# Designing a minibinder for a Klebsiella DUF2076 protein

The target is a DUF2076 domain-containing protein from the Klebsiella/Raoultella group.

Target sequence: MTTDITELAQSLKAAAIDAKELAIIARYSKGRAAAEKFYALANPNNIIALVEALEKARQRIEELESDLSEWTDCKHDGATYYDMSGQERCGRCGADV

Starting binder: SSLKEKLSSLLANLVSQYRSISAILKSGGADSEEGAEALEEAVDAFEESFEELKEAIEEAISS

Every structure and outcome here is a computational prediction, and none has been checked by experiment.

## The binder's loop and second helix

The starting design is our first template, the running best against which each step is judged. Step 1 combines A30L and V43F, and predicted affinity is far lower. In the template, the binder's loop residue A30 rests against target G31, while V43, on the second helix, nestles among target A34, K37 and F38. The mutant cannot be placed reliably on the target. The larger side chains may not fit, though either mutation could be responsible, and both are dropped.

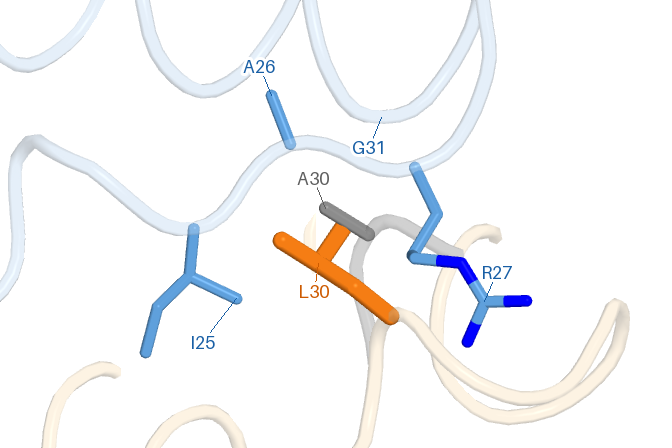
A30L beside target I25, A26, R27 and G31, with the old side chain in gray, the new one in orange and target residues in blue. Here and below, any dashes link polar atoms that lie close in one sampled model; the text follows the consensus of the predictions, so the two can differ.

Step 2, E47N, leaves predicted affinity about the same. The binder's glutamate lies against target K37 and L41 and forms a salt bridge with the lysine. The shorter, neutral asparagine keeps only L41. That bridge seems dispensable, perhaps because binder D44 also pairs with K37. A tie does not replace the template, so E47 stays.

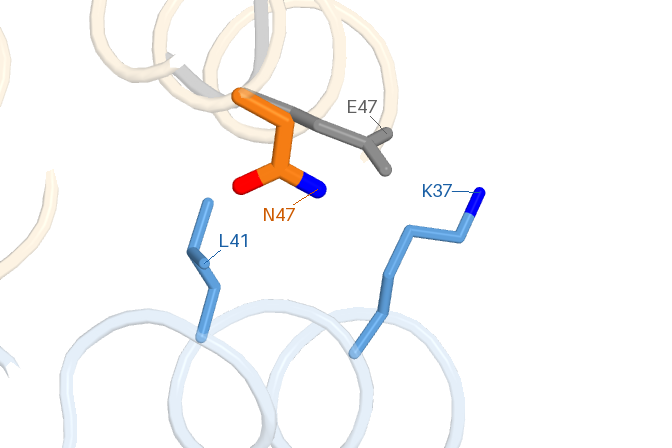
E47N with target K37 and L41.

Step 3 pairs E37P with F46L and is predicted to diminish binding. Binder E37 only grazes target K30, whereas F46 sits in a hydrophobic patch of target F38, L41 and A42. No dependable binding mode emerges for the mutant. Proline could disrupt the second helix, and leucine could fill the patch less well than an aromatic ring, but the effects cannot be separated. Neither mutation is kept.

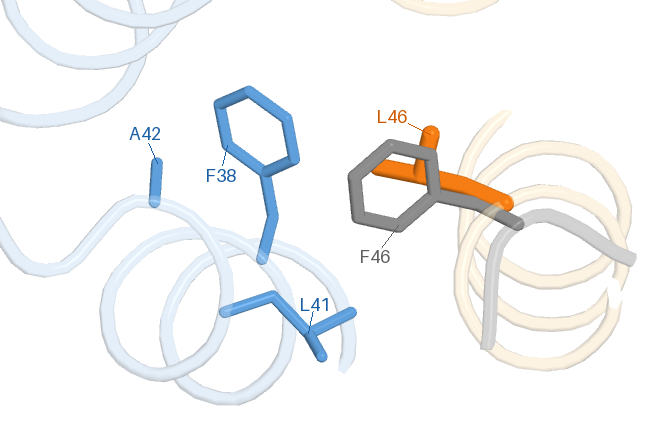
F46L with target F38, L41 and A42.

With E33Q and I61V, step 4 ranks level with the template. Binder position 33 touches target Y28 with or without its charge. Near the end of the second helix, the smaller valine keeps target A57 but lets go of K56, and binder I57 loses target L50. These losses appear tolerable, and the template stands.

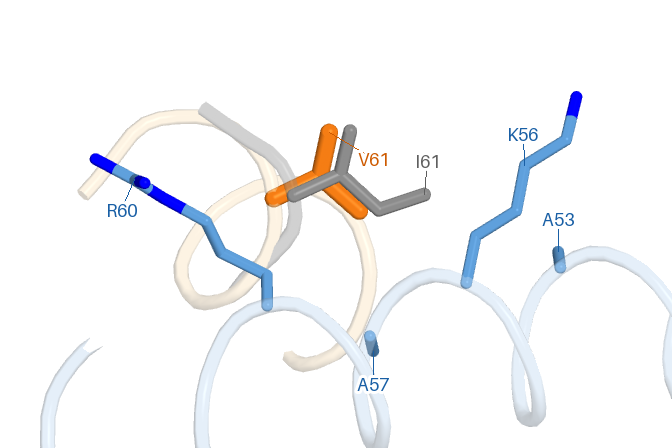
I61V with target A53, K56, A57 and R60.

## Along the hydrophobic faces of both helices

Step 5 introduces A12L on the first helix, with no appreciable change in predicted binding. Alanine already touches target L8, and leucine finds no additional partner, so the extra hydrophobic bulk seems to add little. The template keeps alanine.

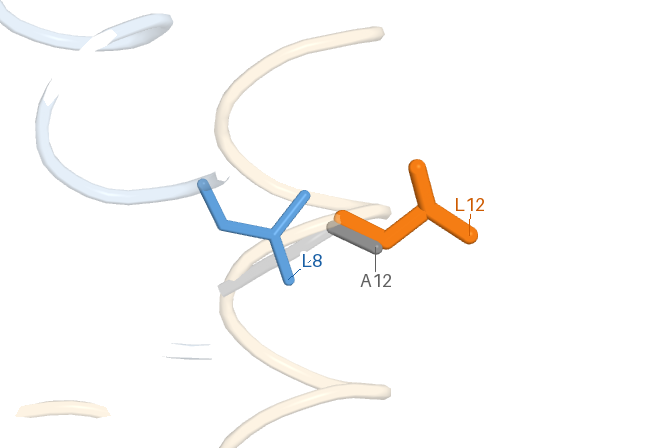
A12L with target L8.

S32T and I61L come together in step 6, which performs like the template in silico and is set aside. Serine and threonine both skim target Y28 from the binder's loop, and leucine reproduces isoleucine's contacts with target K56 and A57. Alongside the valine result, this suggests that position 61 accepts a range of aliphatic side chains.

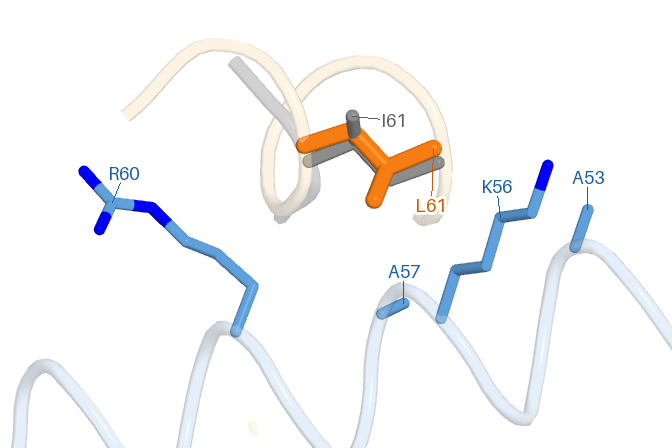
I61L with target A53, K56, A57 and R60.

Step 7 makes L14W and I57L, and predicted affinity holds steady. Binder L14 hardly reaches the target, but tryptophan lies against target L12, I47 and L50. Leucine at 57 keeps target A53 and L54 while losing L50. Elsewhere, the second helix picks up contacts, but the first loses some with target I5 and L8. The packing looks redistributed with no net benefit, and the template is unchanged.

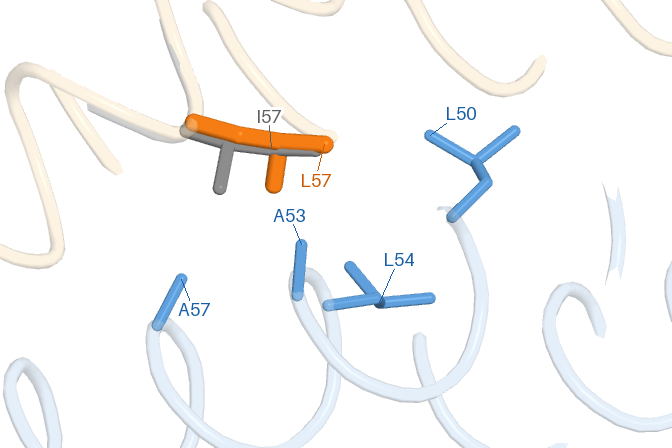
I57L with target L50, A53, L54 and A57.

K4Q, in step 8, ranks about the same as the template and is not retained. Both side chains rest against target I61 from the beginning of the binder's first helix, so that contact apparently does not need a positive charge.

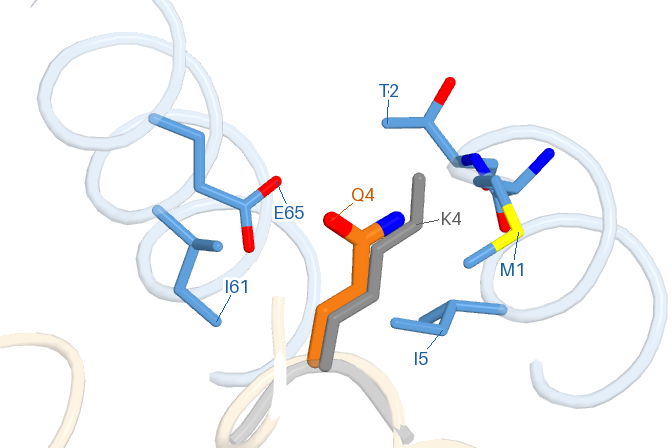
K4Q with target residues including I5, I61 and E65.

## The helix ends flanking the loop

Step 9 combines K26R and A36E, and is predicted to boost binding. Arginine, near the end of the first helix, keeps lysine's contact with target L22. Across the loop, A36 is only marginally in touch with the target, while the longer glutamate settles against target K30 and G31. Some packing on target Y28, A35 and Y39 is lost elsewhere.

Reaching the target's loop with an acidic side chain near a lysine may help, as may arginine's broad charged tip, but neither mutation can be credited alone. Both enter the template.

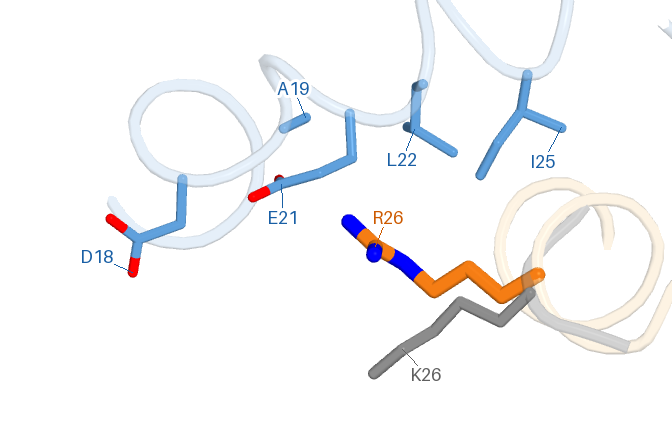
K26R with target D18, A19, E21, L22 and I25.

Step 10, L25I, outperforms this new template in silico. The binder's leucine contacts target L22, A35 and F38, whereas isoleucine contacts target L22 and the target's own I25. Packing shifts further along the first helix too: binder L14 gains target L12 and V15 gains target L8 and S11, while binder L7, L11 and Y18 give up some contacts. Isoleucine is the same size as leucine but branches closer to the backbone, a shape that may seat the helix better. L25I is carried forward.

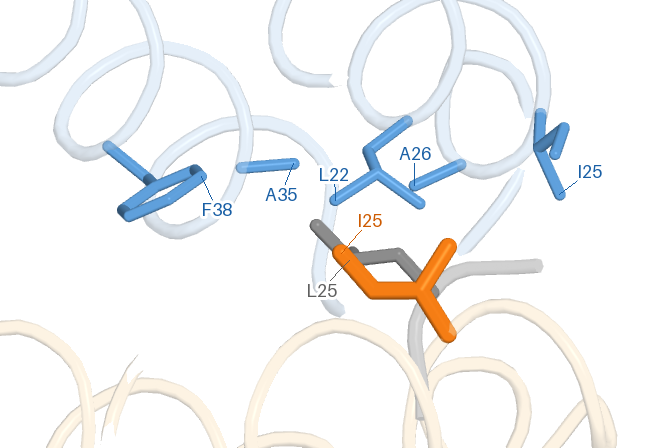
L25I with target L22, I25, A26, A35 and F38.

The step 11 variant, with S8D and R26M, is expected to be a much weaker binder. In the current template, binder R26 now forms salt bridges with target D18 and E21, besides lying along target L22 and I25. Methionine keeps only L22 and has no charge to offer the acidic pair. Meanwhile, aspartate at binder position 8 puts a charge against hydrophobic target I5, where serine sat before. Either change could be costly, and a new hydrogen bond from binder R19 to target S11 does not make up the difference. Both mutations are discarded.

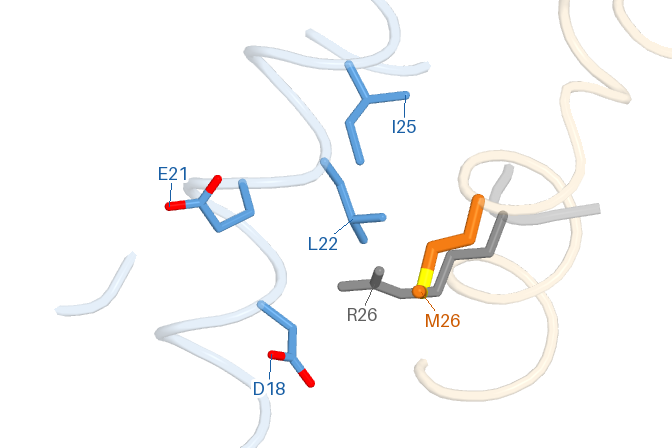
R26M with target D18, E21, L22 and I25.

Step 12 tries I25W, and predicted affinity is far lower. Tryptophan keeps target L22 and I25 and adds A26 and A35. Further along the helix, however, binder V15 loses target L8 and S11, the contacts it gained with L25I. A plausible reading is that the bulky ring nudges the helix out of its favored position. Isoleucine stays.

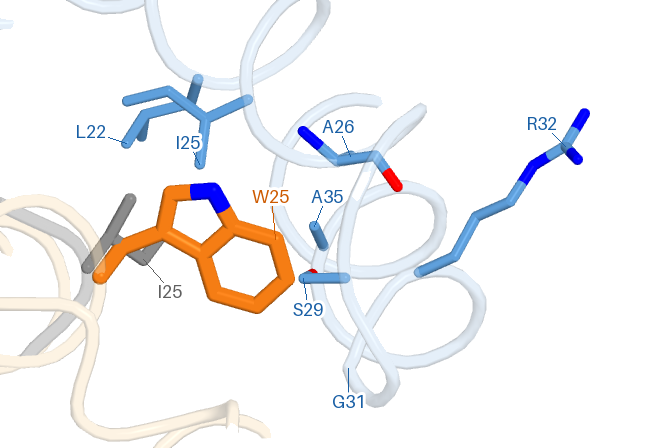
I25W with target residues including L22, I25, A26 and A35.

## Around the binder's termini and loop

Step 13 brings K4A and S32T, and ranks higher than the template. Alanine still touches target I61, and threonine, like serine, only brushes target K30. Nearby, binder L7 gains target L54, while binder S8 and V15 lose target I5 and L8, respectively.

A small, helix-friendly residue at position 4 might let this end settle in a way that lysine and glutamine do not. S32T was part of a tie earlier, but with another partner mutation and template, so its contribution remains open. Both join the template.

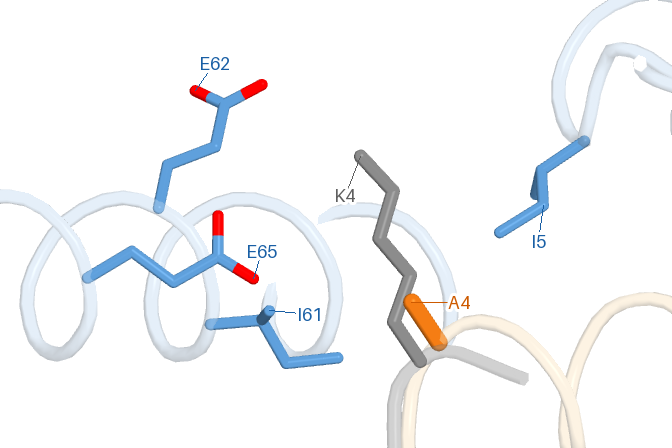
K4A with target I5, I61, E62 and E65.

In step 14, K54I underperforms in silico and is dropped. Neither side chain makes more than glancing contact with target L50, and binder L7 loses target L54. The local contacts do not explain the decline.

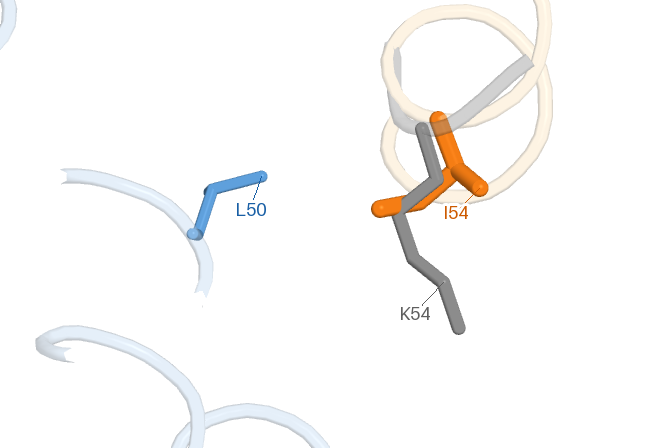
K54I with target L50.

Step 15, A60D, is predicted to diminish binding sharply. Near the binder's C-terminus, alanine fits against target A57 and I61. With aspartate there, the complex has no reliable predicted arrangement. A larger, charged group probably suits this nonpolar spot poorly, since it would have to shed water without a polar partner to compensate. The template retains A60.

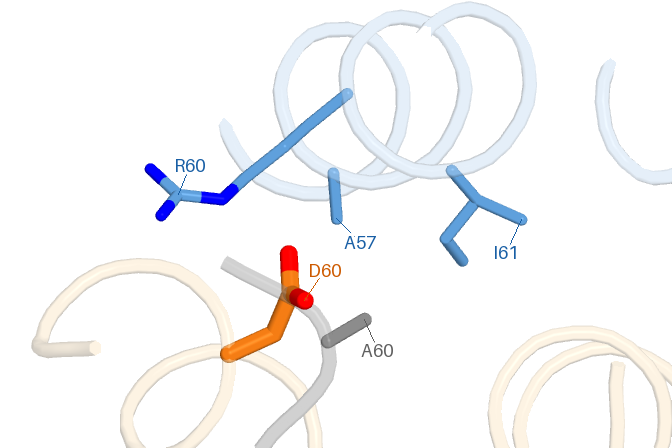
A60D with target A57, R60 and I61.

## The central interface and its polar rim

Y18F, in step 16, ranks far lower than the template. The binder's tyrosine rests on target A15, D18 and F38 and hydrogen-bonds to D18. Phenylalanine lacks the hydroxyl and loses D18, instead contacting a wider hydrophobic patch that adds target L12, A16, A19, A42 and I47. Binder L7, V15 and S22 also lose contacts, although others form elsewhere.

The hydrogen bond may hold the ring, and with it the first helix, in a favorable position that extra hydrophobic contact cannot replace. Y18 remains in the template.

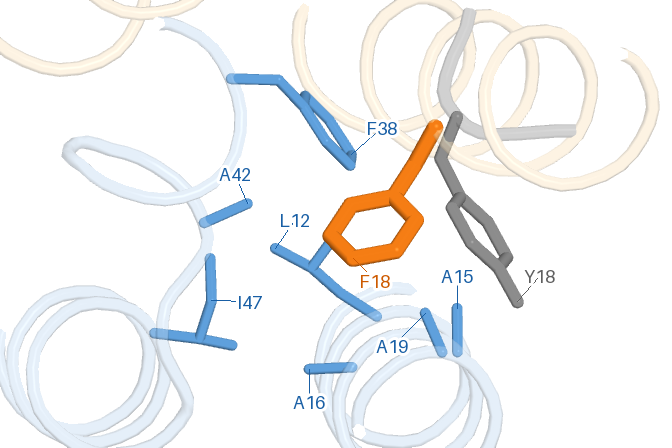
Y18F with target L12, A15, A16, A19, F38, A42 and I47.

Step 17 combines E33D and E55A, leaving predicted affinity essentially unchanged. Aspartate forms a salt bridge with target K30, which the glutamate scarcely reached, while binder L7 loses target L54. Position 55 has no consistent target contact in either form. The new bridge may be too exposed to water to count for much, and neither mutation is adopted.

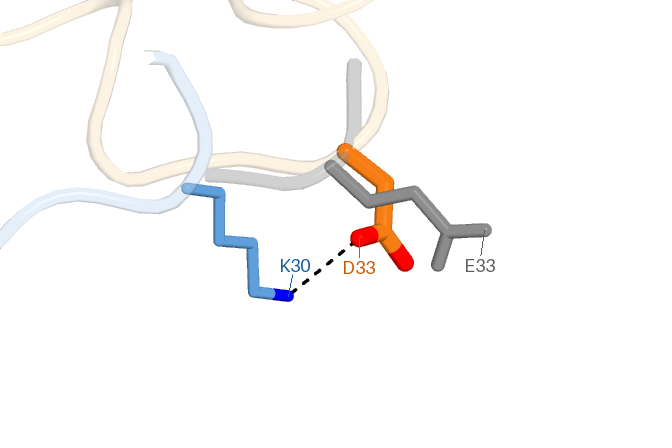
E33D with target K30.

## What this target wants from a binder

The best design overall is the template from step 13, carrying K4A, L25I, K26R, S32T and A36E. It ranks far higher than the start, and its interface is predicted with confidence.

Final binder: SSLAEKLSSLLANLVSQYRSISAIIRSGGADTEEGEEALEEAVDAFEESFEELKEAIEEAISS

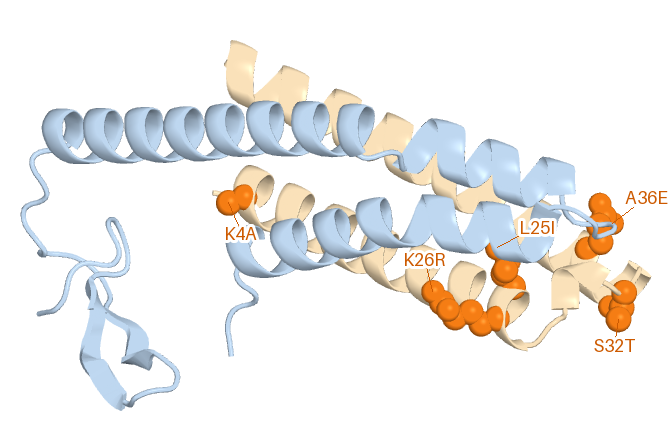
The final complex, with the target in pale blue, the binder in pale orange and side chains that differ from the start as orange spheres.

The predictions favor two helices presenting a long hydrophobic face. On the first, binder L7, L11 and L14 cover target I5, L8, L12 and L54. On the second, binder V43 and F46 meet the patch around target F38, while F50, L53 and I57 gather around target L50. Fit seems to matter more than bulk: isoleucine is preferred to leucine and especially tryptophan at binder position 25, and variants enlarging positions 12 or 14 gain nothing.

Among polar contacts, the predictions most clearly favor tyrosine at binder position 18, hydrogen-bonded to target D18. They also point to arginine at 26 facing target D18 and E21, glutamate at 36 against the target's loop, and alanine at 4 with threonine at 32, though that evidence comes from paired mutations. Salt bridges from binder positions 33 and 47 appear optional, and position 61 tolerates isoleucine, leucine or valine.

The clearest changes to avoid, by these predictions, are removing the hydroxyl at binder position 18, placing a bulky ring at 25 and replacing the small alanine at 60 with aspartate. Isoleucine at 54 is also disfavored. The paired steps add caution about enlarging positions 30 and 43, combining proline at 37 with a smaller residue at 46, and adding a charge at 8 while removing the one at 26.